# Reshaping a nanobody against P36p

The surface our nanobody covers is a patchwork of strands, loops and a bit of helix, where aromatic and aliphatic side chains lie among acidic loop residues. It belongs to the 6-Cys domain of the sporozoite surface protein P36p from Plasmodium berghei.

Here is the target: KIKGCDFGDNVPTKKDLTNGKALYENSSCHIYAYPGDVIGINCYKKDINNIYNNNLELSPNNCFHNVYYENDILLSSKNLIPNSRVIPDPSNDVKLSKMHSYMSYIILPDEINENVKISCSCKRNEYVGTMFLYVNTSKN

And here is the starting nanobody: EVQLVESGGGLVQPGGSLRLSCAASGFTLSKHHMSWVRQAPGKGLEWIGRIVYGDAAIYNPSLKSLVTISRDNSKNTLYLQMNSLRAEDTATYYCARKTSGFSARLIGELAYWGQGTTVTVSS

Every structure and every shift in binding we discuss comes from computation, not experiment.

At the start, the binder's H32, H33, R50 and K98 converge on target E114. CDR2 reaches target Y69, I73, N79 and P82, while F102 in CDR3 lies against target N115, V116, K117 and Y134. A script makes each new design from the best so far, the incumbent, and we compare the two. Changes always refer to the binder.

## H32Q and K98H

We begin with H32Q in CDR1 and K98H in CDR3, and the modelled interface deteriorates. The old residues both hold target E114, by a hydrogen bond and a salt bridge respectively. Losing the lysine may matter, but the new pose is too uncertain to tell. The start remains the incumbent.

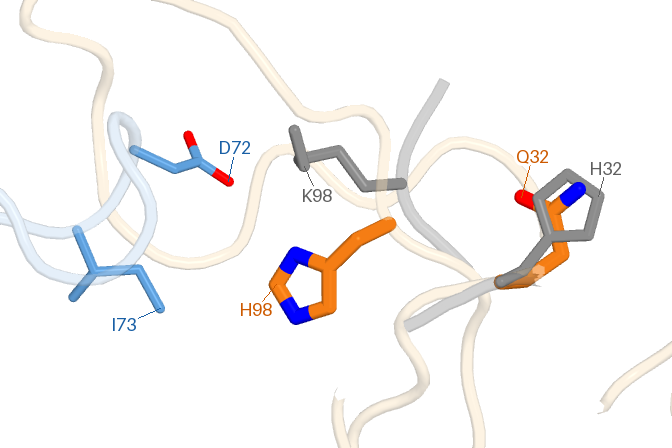
K98H and H32Q with target D72 and I73, the old binder overlaid on the new pose (old side chains gray, new orange, target blue). Each close-up shows one of several predicted models, with close polar atoms joined by dashes; the text counts only contacts that most of the models share.

## Y53L, G54H and S103K

With Y53L and G54H in CDR2 and S103K in CDR3, the modelled interface holds level. In the incumbent, Y53 meets target N79 and P82, G54 grazes target N79, and S103 hydrogen-bonds to target E70. Their replacements cannot be placed reliably and are not kept.

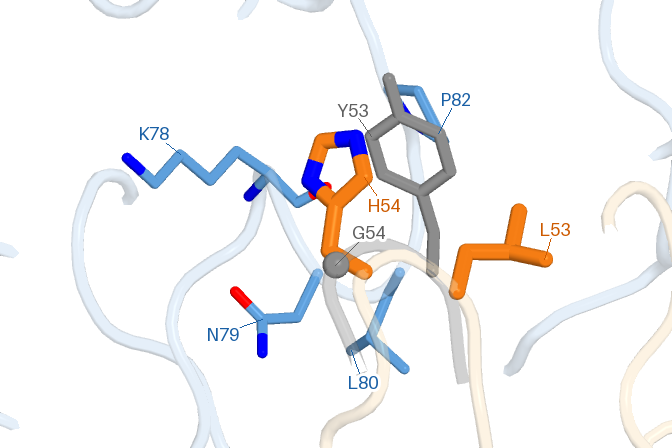
Y53L and G54H beside target K78, N79, L80 and P82.

## H33Y and Y53G

Next come H33Y in CDR1 and Y53G, and the modelled interface improves. Y33 keeps histidine's contacts with target E114, adds packing against Y69 and V116, and hydrogen-bonds to the L80 backbone. G53 gives up target P82 but retains the backbone bond to N79, which needs no side chain.

The larger ring at 33 plausibly outweighs the losses, which include R50's salt bridge to target E114, though neither change is tested alone. This becomes the incumbent.

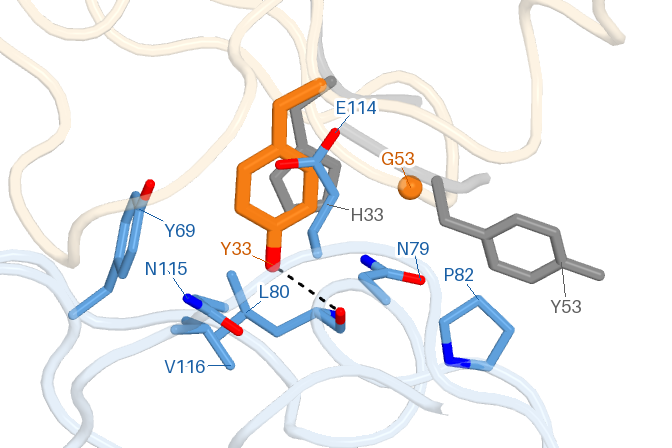
H33Y and Y53G among target Y69, N79, L80, P82, E114 and V116.

## K31F, H32N and F102K

Under K31F, H32N and F102K, the modelled interface deteriorates sharply. In the incumbent, which stays, K31 of CDR1 forms a salt bridge with target E111, H32 bonds to target E114, and F102 covers the target patch around V116 and Y134. A charge probably suits that patch poorly, but we have no dependable pose to check.

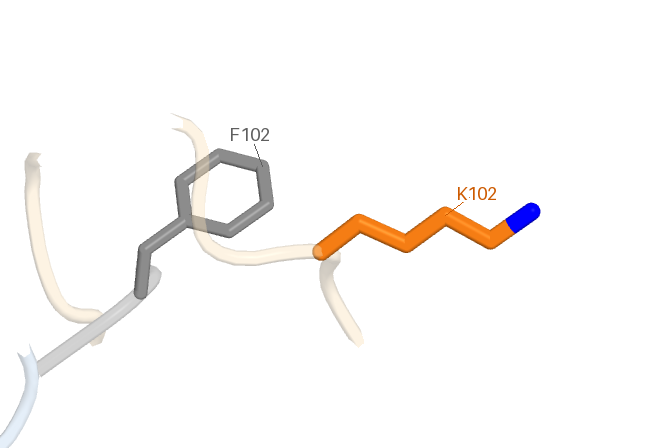
F102K, with the old binder overlaid on the new pose and no target residue near enough to draw.

## R50W, S103Y and A104F

Now take R50W in CDR2 with S103Y and A104F in CDR3: the modelled interface deteriorates badly. Beforehand, R50 and S103 only brush target Y69 and E70 respectively, while little A104 nestles against both. The three rings together may crowd this edge, although their placement is uncertain. We discard them.

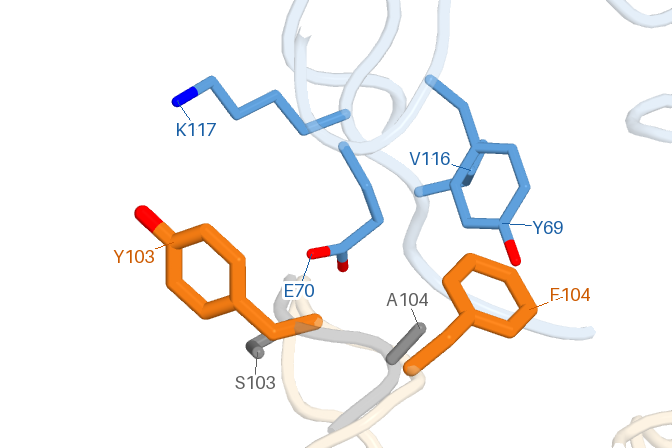
A104F and S103Y with target Y69, E70, V116 and K117.

## H32S, R50F and G101Y

H32S, R50F and G101Y leave the modelled interface about as good as before. S32 still bonds to target E114, and F50 rests on target Y69. In CDR3, Y101 spreads over target N115, V116, K117 and Y134 and bonds to N136. However, K31's salt bridge to target E111 and Y33's backbone bond to target E114 disappear, perhaps cancelling the gains. The incumbent stands.

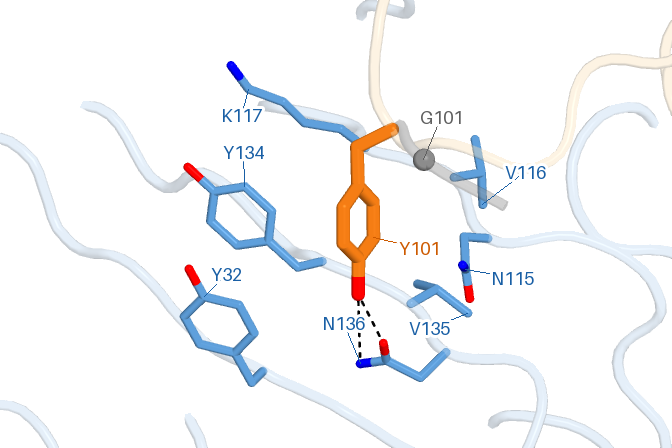
G101Y beside target N115, V116, K117, Y134 and N136.

## H32R and Y33M

Pair H32R with Y33M, and the modelled interface neither improves nor deteriorates appreciably. R32 makes a salt bridge with target E114. M33 still touches target Y69 and E114 but lets go of V116 and L80. This looks like an even trade of contact for charge pairing, and it is not adopted.

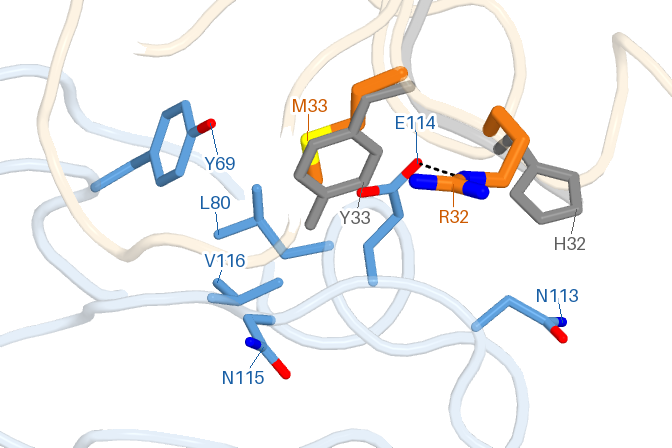
Y33M and H32R near target Y69, L80, E114 and V116.

## K31S and F102E

After K31S and F102E, the modelled interface deteriorates steeply. They remove the lysine that pairs with target E111 and the ring that spans target N115 to K117, Y134 and V135. The new pose is unreliable, but a charge of either sign seems a poor substitute for that ring. Bear in mind that both designs testing this also lose binder K31. We keep the incumbent.

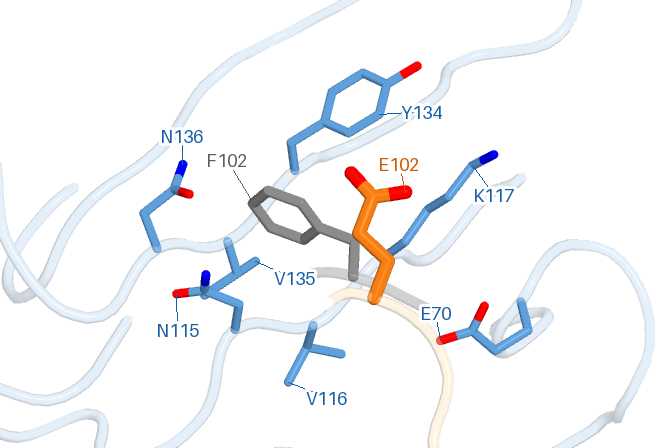
F102E with target E70, N115, V116, K117 and Y134.

## Y33F, V52F and G53L

With Y33F, V52F and G53L, the modelled interface improves. Lacking the hydroxyl, F33 packs against target L80 instead of bonding to its backbone. In CDR2, V52 reaches only target L80, whereas F52 also reaches target Y69, L75 and N79. L53 recovers target P82, and the backbones of binder D55 and A56 gain bonds to target N79.

Fuller coverage of a largely nonpolar patch is the likely explanation. All three changes enter the incumbent.

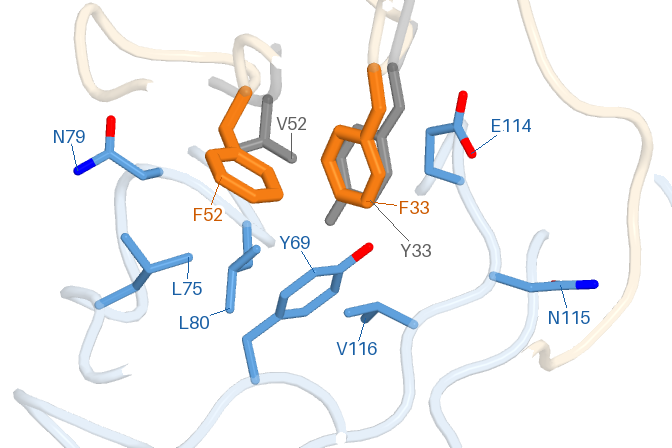
Y33F and V52F among target Y69, L75, N79, L80, E114 and V116.

## A104D and L106P

Back in CDR3, A104D and L106P leave the modelled interface on a par with the incumbent. Where alanine skims target E70, D104 lies against and bonds to target Y69 and E70, but brings two negative charges together. P106 loses leucine's faint contact with those residues. Binder D55 and A56 also release target N79, possibly offsetting the gains. Neither change is kept.

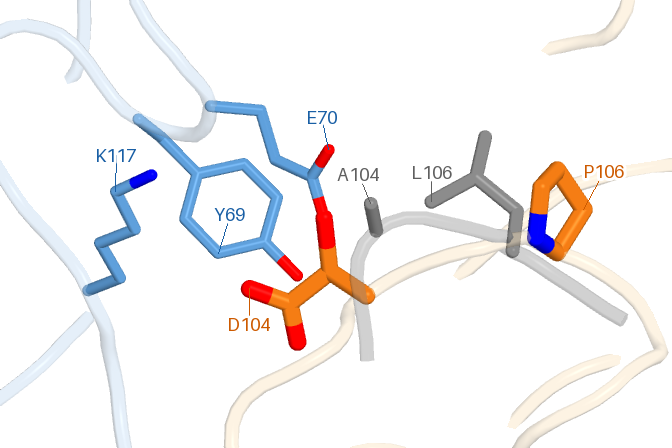
A104D and L106P with target Y69, E70 and K117, the old binder overlaid on the new pose.

## H32K and A104D

Combine H32K with A104D, and the modelled interface improves slightly. K32 swaps histidine's bond to target E114 for one to the backbone of target N113. D104 only grazes target E70, N71 and K117, and F33 slips off target Y69. These contacts do not clearly explain the small gain, but both changes carry forward.

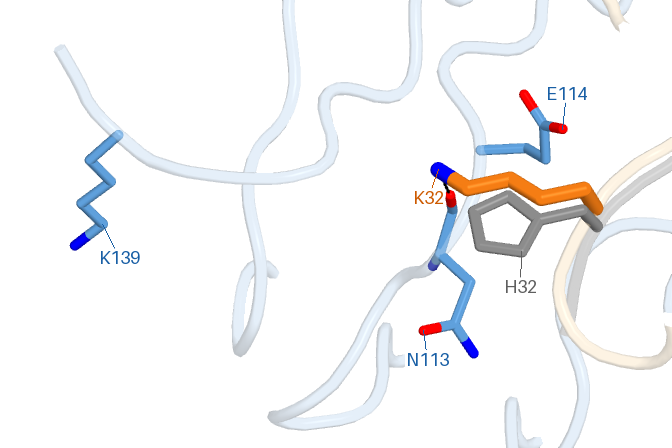
H32K beside target N113, E114 and K139.

## L53T and S103D

The modelled interface holds steady under L53T and S103D. T53 keeps target P82 but drops the backbone bond to N79, and D103 loses serine's light touch on target E70. Other CDR2 contacts with target N79 fade, while binder D104 gains target Y69 and K117, perhaps in compensation. The incumbent stays.

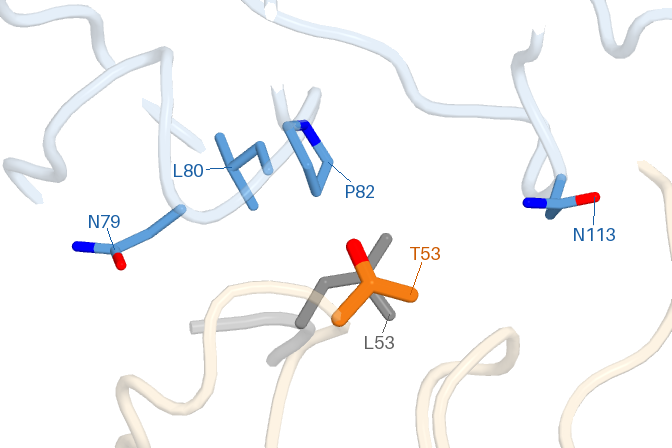
L53T near target N79, L80, P82 and N113.

## F33Y and L53T

F33Y with L53T makes no real difference to the modelled interface. Y33 bonds to the backbone of target L80 in place of packing against that residue, and T53 again holds target P82 while several bonds to N79 vanish. Either ring seems acceptable at 33, but neither change is retained.

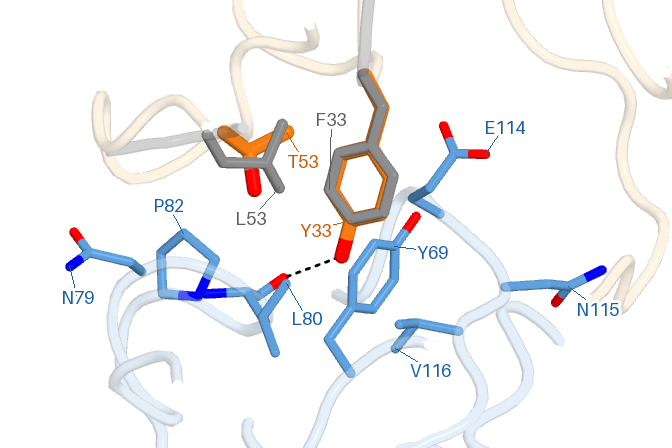
F33Y and L53T among target N79, L80, P82, E114 and V116.

## K32H and I58L

Given K32H and, in CDR2, I58L, the modelled interface deteriorates a little. H32 returns from target N113 to E114, and L58 rests on target I73 just as isoleucine does. Elsewhere, R50 loses its bond to target Y69 while D104 gains one. Such mixed shifts point to no single cause, and we set the design aside.

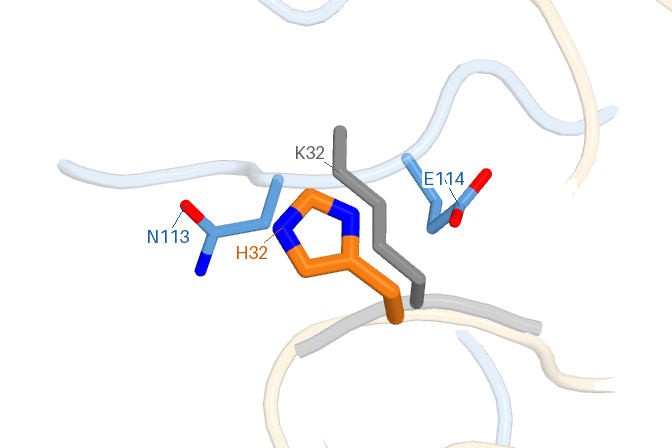
K32H beside target N113 and E114.

## F33H and F52V

F33H and F52V restore two starting residues, and the modelled interface deteriorates. H33 keeps target E114 but loses L80 and V116. V52 touches target Y69 and L80 but falls short of L75 and N79. This suggests that the two phenyl rings together supply valuable nonpolar coverage, and the incumbent keeps them.

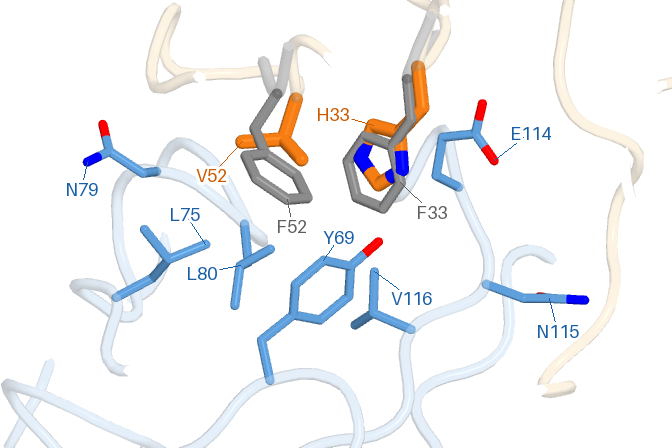
F33H and F52V among target Y69, L75, N79, L80, E114 and V116.

## K32H and S103Y

With K32H and S103Y, the modelled interface comes out about even. H32 again trades target N113 for E114, and Y103, like serine, hardly reaches the target, brushing E70 and K117. So tyrosine appears tolerable at 103, and any advantage of lysine at 32 looks small. The incumbent is unchanged.

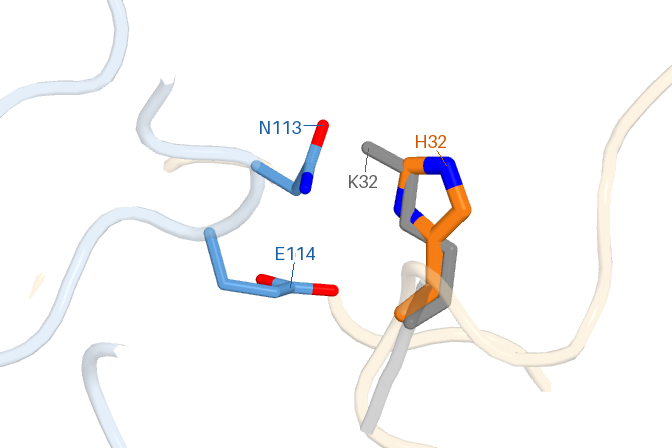
K32H with target N113 and E114.

## F33L, F52Y and G54N

Make F33L, F52Y and G54N, and the modelled interface deteriorates severely. In the incumbent, both phenylalanines press on target L80, and the G54 backbone bonds to target N79. A lost ring, an added hydroxyl or a less flexible loop could each disturb this arrangement; without a trustworthy pose we cannot say which. These changes are dropped.

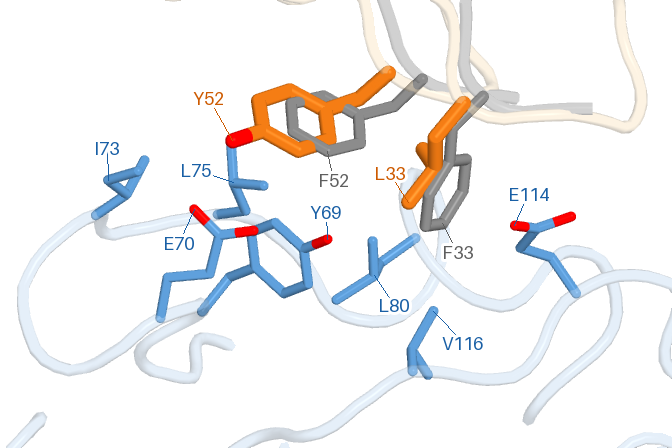
F52Y and F33L with target Y69, I73, L75, L80, E114 and V116.

## What this target wants

The best design overall is the one reached with H32K and A104D, which also carries H33F, V52F and Y53L relative to the start. Its predicted binding is far better than the starting nanobody's, with moderate confidence in the modelled interface.

Here is its sequence: EVQLVESGGGLVQPGGSLRLSCAASGFTLSKKFMSWVRQAPGKGLEWIGRIFLGDAAIYNPSLKSLVTISRDNSKNTLYLQMNSLRAEDTATYYCARKTSGFSDRLIGELAYWGQGTTVTVSS

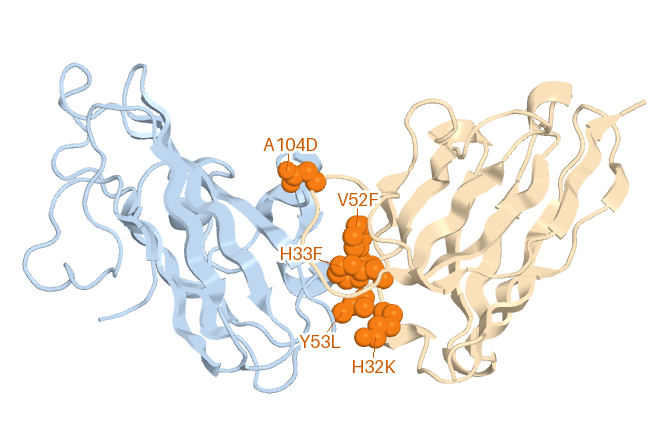
The whole final complex, with the target pale blue, the binder pale orange and side chains that differ from the start as orange spheres.

The predictions favor an aromatic core on the binder: phenylalanine or tyrosine at 33 against target L80, E114 and V116, phenylalanine at 52 over target Y69, L75, N79 and L80, and phenylalanine at 102 across the target strands bearing V116 and Y134.

Around that core, they favor a CDR2 backbone that bonds to target N79, with leucine at 53 against target P82. Lysines at binder 31, 32 and 98 meet target E111 and the N113 and N115 backbones respectively, though 32 accepts several polar residues.

They disfavor shrinking 33 and 52 together, putting a charge at 102, and loading 50, 103 and 104 with rings all at once. Each of these warnings rests on changes made in combination, so the blame for any single residue remains an inference.